Fitting a nanobody to the helices of a RelE/ParE toxin

How does one small protein grip a helical surface where acids, bases and greasy side chains lie side by side? It must cover the nonpolar parts without stranding a charge. Our target is a type II toxin-antitoxin system RelE/ParE family toxin from Rhizobium rhizogenes, and our binder is a nanobody.

Target sequence: MERHIGTHARRSIAPRRGGEQLGSCSNNAAFPYRAYRADLEKIVGYIAQNNLTAALAMWDEIEAQVERLRDFPHSGRIGRLPGTRELVVTRTSFLVVYRVEDNIELIRVLHGAQQWPPVDSE

Starting binder: EVQLQASGGGLVQPGGSLRLSCAASGINVRYVLTSWYRQAPGKQREVVATIFRDGSTNYQDSVEGRFTISRDMAKNTVYLQMNSLKPEDTAVYFCNALYFGRRATEYWGQGTQVTVSS

Folding the sequences together gives this model.
């Protein structure tokens, strides 16, 4: 069951997770949205069905490449959704959609052929 | 220390049912991806069913409709209900948990034998 996107797109791209402060930061520059984490868990879980070792390596590789955004926040290309950037995850077919604010906000993980941004919620 | 304890295997006739349990300690089933794997003699270990952190599930084609993975967060336990069992379901079944932090970490339980035969 999908989420409703309001008619005015008021919540098309969610604000910071939970809306609360960047809390206790173990001083991470990156703040993952719930949808980002869910995307990534599904991707890795799907891969694990056929190759658990590759799935674990995929998780570690994506986390490592995303970590580099702390030092190079503008290294991703200008994103299709205004205000965002897209990190092409090298050696994979995935893209990380993110935004540079006070911190790096990790919004979604997309397969390269996946439609983005969403057009309608029906 | 993290520990997954699989149990509930046994001998059953074709068409019968069993429920496997994977009791976790040292980790919380709410925050991990949990899968049941099985391995028949001479075959590679294969995933049978997965329950994701958000509660959604995925099944190997050969068991979909017959097996159901579920979890009880109060008991910190993941279950595999196996119905309409067939001889080809005979295998050692293992539970596996994946924790996705900065690095992915895997945990395995000991196997429990399921034998389906007349």
């Amino acid at each position: 069951m999908e989420r409703h996107i309001g008619t005015h797109a008021r919540r098309s791209i969610a604000p910071r997770r939970g809306g609360e402060q960047l809390g206790s930061c173990s001083n991470n520059a990156a703040f993952p949205y719930r949808a980002y984490r869910a995307d990534l868990e599904k991707i890795v879980g799907y891969i694990a069905q056929n190759n658990l070792t590759a799935a674990l390596a995929m998780w570690d590789e994506i986390e490592a490449q995303v970590e580099r955004l702390r030092d190079f926040p503008h290294s991703g290309r200008i994103g299709r959704l205004p205000g965002t950037r897209e990190l092409v995850v090298t050696r994979t077919s995935f893209l990380v959609v993110y935004r540079v604010e006070d911190n790096i906000e990790l919004i979604r993980v997309l397969h390269g052929a996946q439609q983005w941004p969403p057009v309608d919620s029906e | 220390e993290v520990q997954l304890q699989a149990s509930g295997g046994g001998l059953v006739q074709p068409g019968g049912s069993l429920r496997l349990s994977c009791a976790a300690s040292g980790i919380n089933v709410r925050y991990v991806l949990t899968s049941w794997y099985r391995q028949a003699p001479g075959k590679q270990r294969e995933v049978v069913a997965t329950i994701f952190r958000d509660g959604s599930t995925n099944y190997q084609d050969s068991v979909e409709g017959r097996f159901t993975i579920s979890r009880d967060m109060a008991k910190n336990t993941v279950y595999l209900q196996m119905n309409s069992l067939k001889p080809e379901d005979t295998a050692v079944y293992f539970c596996n948990a994946l924790y996705f932090g900065r690095r992915a970490t895997e945990y395995w339980g000991q196997g429990t034998q399921v034998t389906v035969s007349s």

Every structure and outcome here is a model's prediction, and none comes from the lab. Numbering runs sequentially along each chain, without an antibody scheme. Each step is compared with the baseline, the best design so far.

We begin with L33K+L98F. The binder's Leu33, in CDR1, grazes target Glu41 and Gly45, while its Leu98, in CDR3, rests on target Leu52. Does the pair impair binding? Yes, predicted binding falls sharply, and no reliable pose emerges. A buried charge or an oversized ring could be responsible.

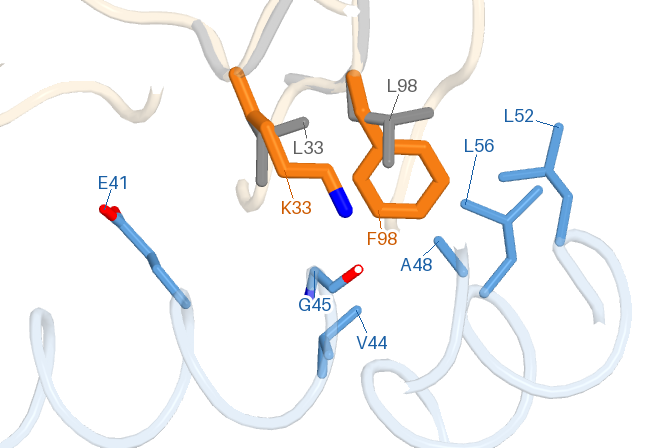
L33K+L98F overlaid on the earlier pose near target Glu41, Gly45 and Leu52, with old side chains gray, new ones orange and target residues blue. These views use one predicted model apiece and draw its polar contacts as dashes; the discussion ignores those that don't recur across predictions.

The binder's Arg102, in CDR3, forms a salt bridge with target Glu67 and lies near the like-charged Arg70. Is R102W affinity-enhancing, affinity-reducing or neutral? Strongly affinity-reducing, in the prediction. The pose shifts, and tryptophan only brushes target Trp59 and Glu63. A bulky ring probably suits this charged edge poorly.

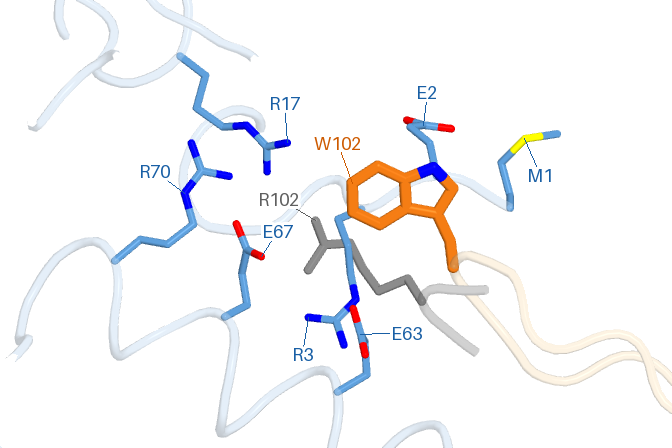
R102W with target Glu63, Glu67 and Arg70.

Return to the binder's Leu33, lightly touching target Glu41 and Gly45. How does binding shift, if at all, with L33F? The prediction shifts downward. Phenylalanine packs against both, but binder Arg102 and Arg103 lose their salt bridges. Extra bulk here may disturb CDR3.

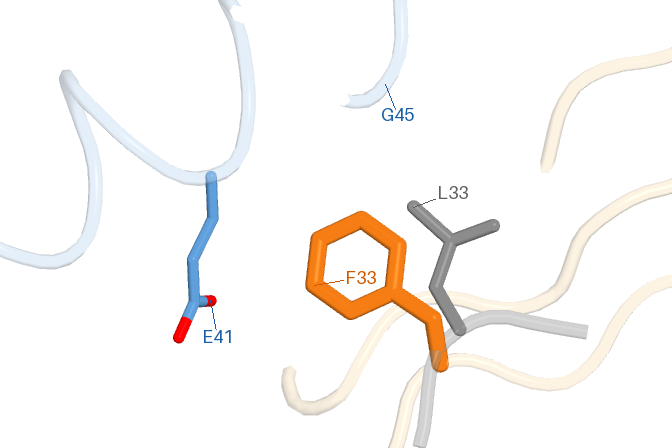
L33F with target Glu41 and Gly45.

Is R102K, replacing the binder arginine paired with target Glu67, an upgrade or a downgrade? The model calls it a sideways move. Lysine loses the bridge and merely skims target Trp59, Asp60 and Glu63. The bridge thus seems dispensable, which points to tryptophan's bulk or lack of charge as the earlier trouble.

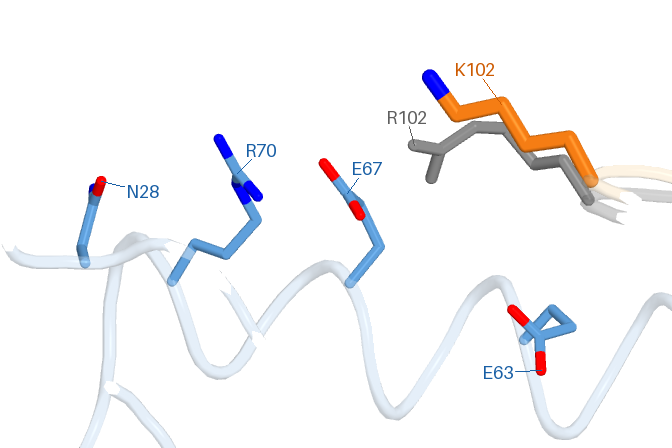
R102K with target Glu63, Glu67 and Arg70.

In CDR3, the binder's Phe100 packs against target Glu41, Val44 and Trp59, with a backbone hydrogen bond to Arg37. Does F100L retain less affinity than the baseline? No, it is predicted to hold more, and becomes the baseline. Leucine keeps those contacts, while binder Leu33 and Phe52 settle against target Glu41, and binder Leu98 reaches target Leu56. The smaller side chain may let its neighbors sit closer.

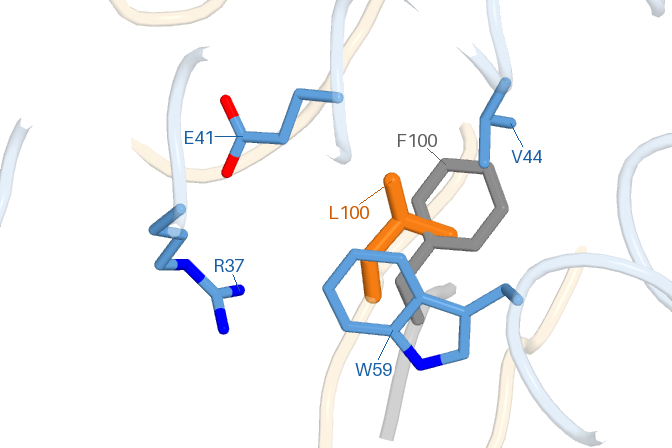
F100L with target Arg37, Glu41, Val44 and Trp59.

The binder's Tyr99 has no lasting target contact, and its Leu100 occupies the patch just described. Which category fits Y99F+L100F: enhancing, reducing or neutral? Computed affinity is reduced. Phe99 remains unengaged and Phe100 keeps leucine's partners, but binder Leu33 loses its packing on target Glu41. This fits a preference for leucine, though Y99F may contribute.

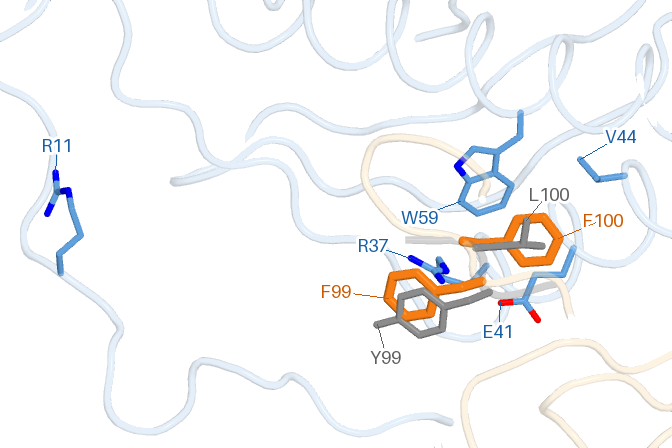
Y99F+L100F with target Arg37, Glu41, Val44 and Trp59.

Now the binder's Leu33 leans on target Glu41, and its Asp54, in CDR2, pairs with target Lys42. Does L33S+D54Y impair binding? Yes, severely in the model, which finds no dependable pose. Giving up both nonpolar packing and a charge partner is a plausible cause.

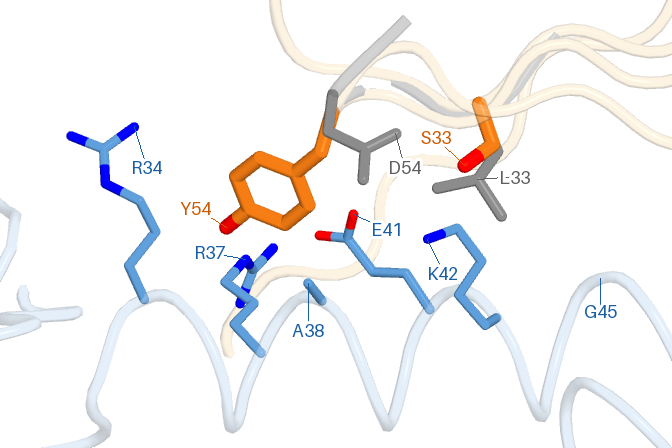
L33S+D54Y overlaid on the earlier pose near target Glu41, Lys42 and Gly45.

How would you classify L33I, which swaps the binder leucine against target Glu41 for its isomer? Affinity-reducing, by prediction. Isoleucine still meets Glu41, but binder Leu98 loses target Leu52. Branching nearer the backbone may upset the neighboring packing.

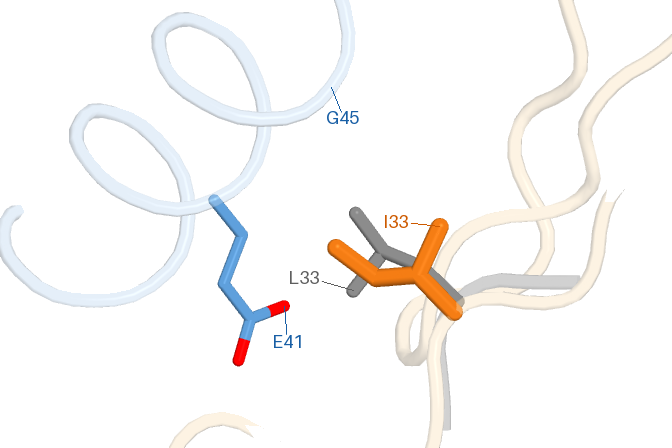
L33I with target Glu41 and Gly45.

The binder's Gly101 hydrogen-bonds through its backbone to target Trp59, while its Tyr99 has no regular partner. Which way does Y99L+G101A move binding? The prediction hardly moves, and the baseline stays. Leu99 remains unengaged and Ala101 keeps the bond, suggesting room for a methyl group.

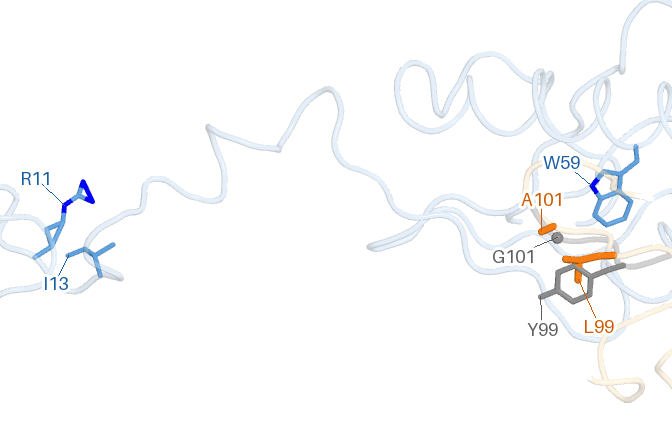
Y99L+G101A with target Arg11, Ile13 and Trp59.

Consider F52Q+Y59F+Y99Q+L100F. The binder's Phe52, in CDR2, covers target Glu41, Lys42 and Gly45, and its Leu100 lies against target Val44 and Trp59. Neither binder tyrosine holds a steady contact. Upgrade or downgrade? A large predicted downgrade, without a credible pose. Removing the ring at position 52 may matter, but no substitution can be singled out.

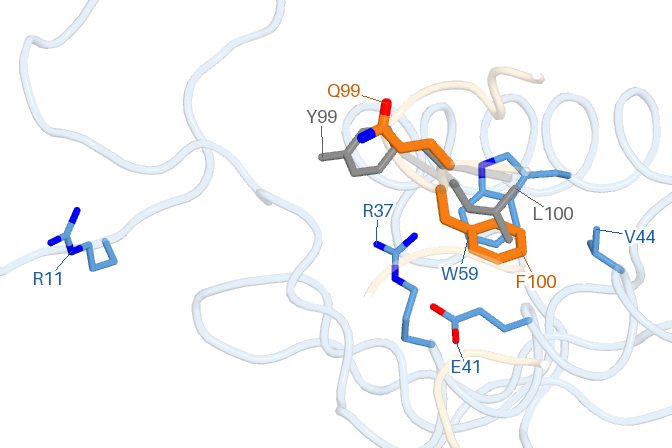
Y99Q and L100F from this variant, with target Arg37, Glu41, Val44 and Trp59.

F52Y+T105E changes that same binder ring over target Glu41, Lys42 and Gly45, along with Thr105, a CDR3 residue without a consistent partner. Does it retain less affinity? No, it holds more in the model, and both substitutions enter the baseline. Tyr52 keeps the same partners and Glu105 finds none, so the contacts do not explain the gain.

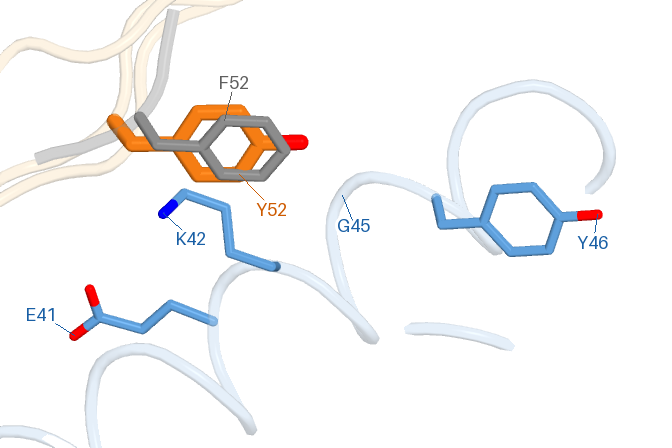
F52Y with target Glu41, Lys42, Gly45 and Tyr46.

In CDR3, the binder's Leu98 touches target Leu52 and Leu56, and its Glu106 touches that same Leu56. Into which category does L98I+E106S fall? Predicted affinity-neutral, so it is set aside. Both new residues keep that packing. Binder Tyr37 gains a hydrogen bond to the backbone of target Ala48, while binder Leu100 loses its bond to target Arg37, so gains and losses may cancel.

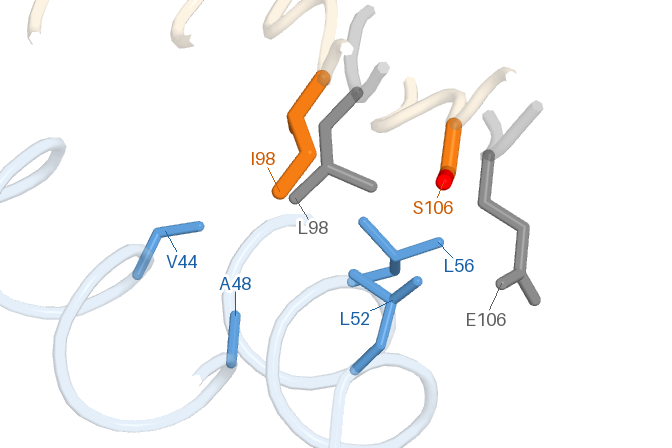
L98I+E106S with target Ala48, Leu52 and Leu56.

Take Y52S+S56R+N58D+L100A. In the binder's CDR2, Tyr52 covers target Gly45 and its neighbors, Ser56 hydrogen-bonds to target Lys42, and Asn58 to target Gln49. Binder Leu100 meets target Val44 and Trp59. Is binding impaired? Yes, the predicted loss is large, with no trustworthy pose. Shrinking the packing residues and putting arginine near a lysine could each hurt.

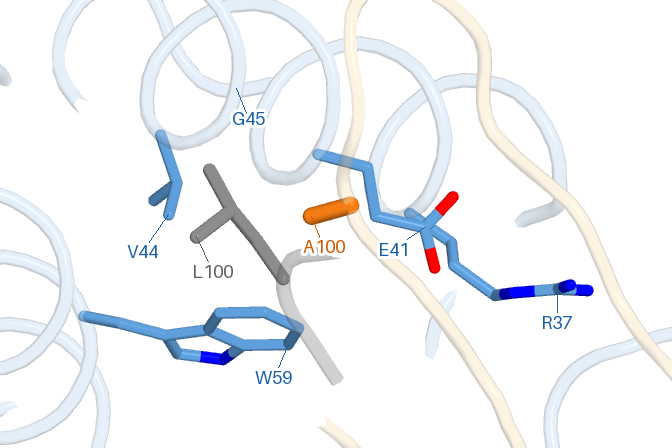
L100A from this variant, with target Glu41, Val44 and Trp59.

L98A+L100F+G101A+R102S falls within CDR3. The binder's Leu98 rests on target Leu52 and Leu56, its Leu100 and Gly101 engage target Trp59, and its Arg102 now only skims the surface. Enhancing, reducing or neutral? Heavily reducing in the prediction, and no pose is convincing. Alanine may leave the target leucines uncovered, although the other changes could share the blame.

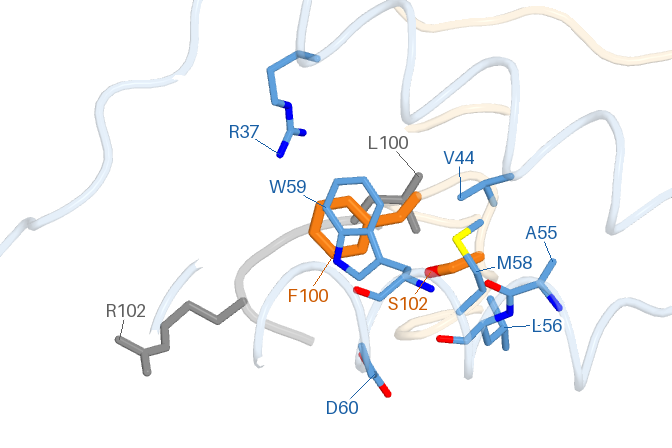
L100F and R102S from this variant, overlaid on the earlier pose near target Val44, Leu56 and Trp59.

The binder's Arg103, in CDR3, currently just brushes target Trp59 and Asp60. Does R103K shift binding? Not appreciably in the model, so arginine stays. Lysine packs against Asp60, and either positive side chain seems acceptable beside this acid.

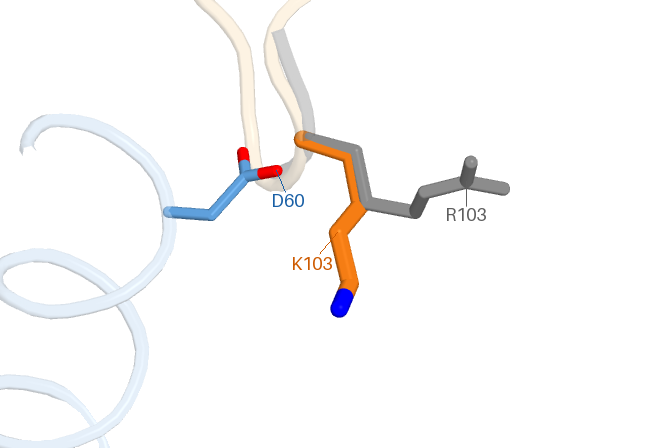
R103K with target Asp60, the earlier binder overlaid on the new pose.

Next comes R53S+N58D+L98Y+R102F. The binder's Arg53, in CDR2, bridges to target Glu41 near the like-charged Arg37, and its Asn58 bonds to target Gln49. Its Leu98 covers target Leu52 and Leu56, and its Arg102 makes only glancing contact. Upgrade or downgrade? A steep computed downgrade, with a shifted pose. Ser53 hydrogen-bonds to Glu41 and Tyr98 keeps its partners, but Asp58 loses Gln49 and binder Asp54 loses target Lys42. Phe102 scarcely engages. The added rings may displace the binder.

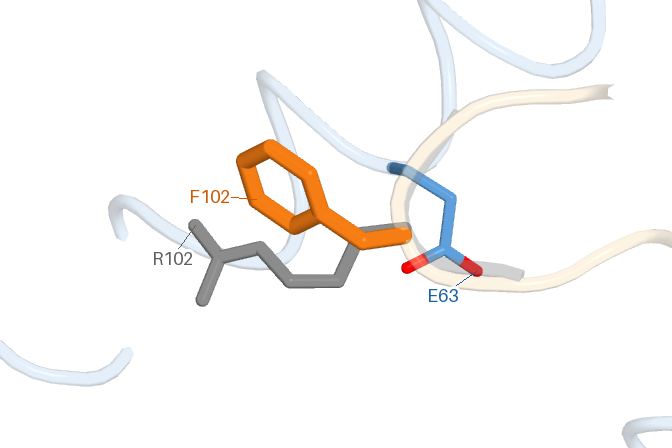
R102F from this variant, with target Glu63.

N58R+L100F replaces the binder asparagine bonded to target Gln49 and the leucine against target Val44 and Trp59. Does it retain less affinity? Yes, far less is predicted. Arg58 packs on Gln49 without the hydrogen bond, and binder Tyr52 loses target Gly45. Phe100 keeps leucine's contacts but fared less well before, so both substitutions may cost something.

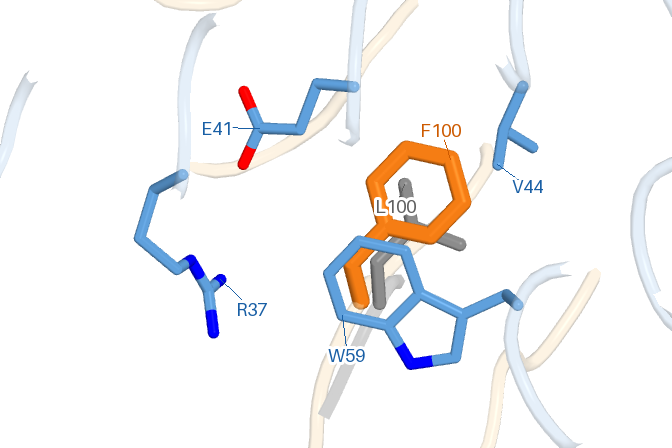
L100F from this variant, with target Arg37, Glu41, Val44 and Trp59.

Now try R53T+D54E+L98I+E106S. The binder's Arg53 and Asp54 pair with target Glu41 and Lys42, while its Leu98 and Glu106 lie on the target's leucine patch. Which category applies? Predicted affinity-enhancing, and all four enter the baseline. Thr53 hydrogen-bonds to Glu41 without placing a positive charge near target Arg37. Glu54 keeps the Lys42 bridge despite approaching Glu41. Ile98 and Ser106 preserve the packing, and binder Tyr37 again bonds to target Ala48. Since L98I+E106S alone was neutral, the CDR2 pair probably helps, by itself or in combination.

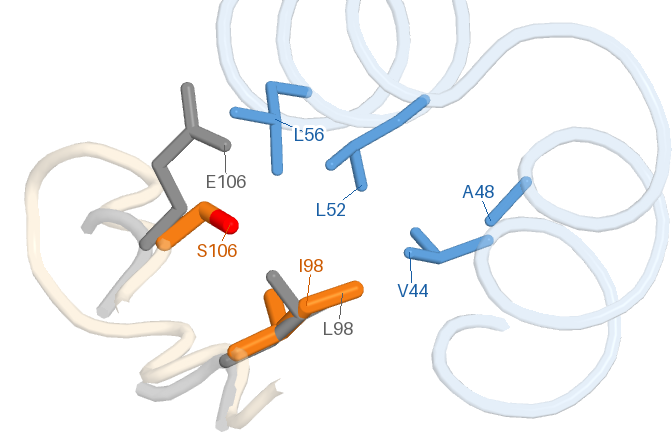
L98I and E106S from this variant, with target Ala48, Leu52 and Leu56.

The binder's Thr53 hydrogen-bonds to target Glu41, and its Gly101 to target Trp59. Does T53K+G101N impair binding? Yes, greatly in the prediction, and the pose moves. Lys53 packs on Glu41 without a salt bridge, Asn101 only grazes Trp59, and binder Ile98 loses target Leu52. The larger side chains may prevent the close approach those hydrogen bonds need.

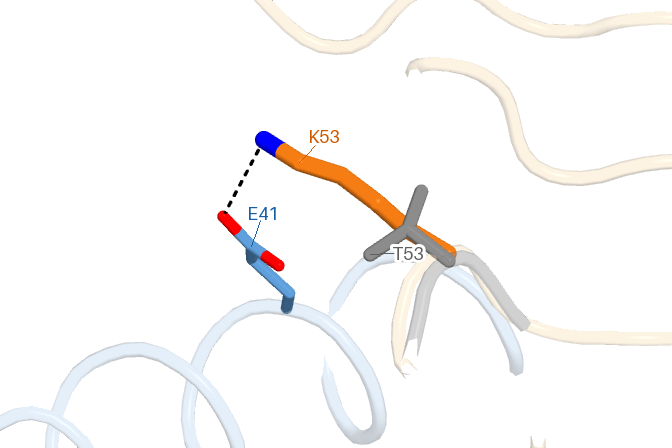
T53K from this variant with target Glu41, the earlier binder overlaid on the new pose.

The best design carries F52Y+R53T+D54E+L98I+F100L+T105E+E106S. Its modelled interface is confident, and it is predicted to bind far better than the start.

Final binder: EVQLQASGGGLVQPGGSLRLSCAASGINVRYVLTSWYRQAPGKQREVVATIYTEGSTNYQDSVEGRFTISRDMAKNTVYLQMNSLKPEDTAVYFCNAIYLGRRAESYWGQGTQVTVSS

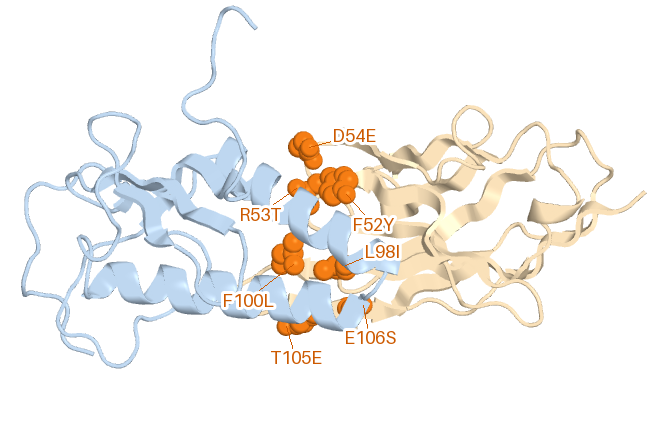
The final complex, with the target pale blue, the binder pale orange and side chains that differ from the start as orange spheres.

What, then, does this target want? The predictions favor aliphatic residues of moderate size in the binder: leucine at 33 against target Glu41, leucine at 100 against target Val44 and Trp59, and leucine or isoleucine at 98 over target Leu52 and Leu56. In CDR2, the favored design has an aromatic ring at 52 over target Gly45, threonine at 53 bonding to target Glu41, and an acid at 54 with serine at 56 facing target Lys42.

In CDR3, the predictions favor a small residue at 101 to keep the backbone bond to target Trp59, and accept arginine or lysine at 102 and 103. Binder Ala104 beside target Leu56 and Trp59, and framework Val47 and Trp108 against target Gln49 and Leu52, also carry the interface but were never varied. The predictions disfavor phenylalanine at 33 or 100, isoleucine at 33 and tryptophan at 102. Less certainly, since these changes came only in combinations, they argue against removing the ring at 52 or putting a charge at 58.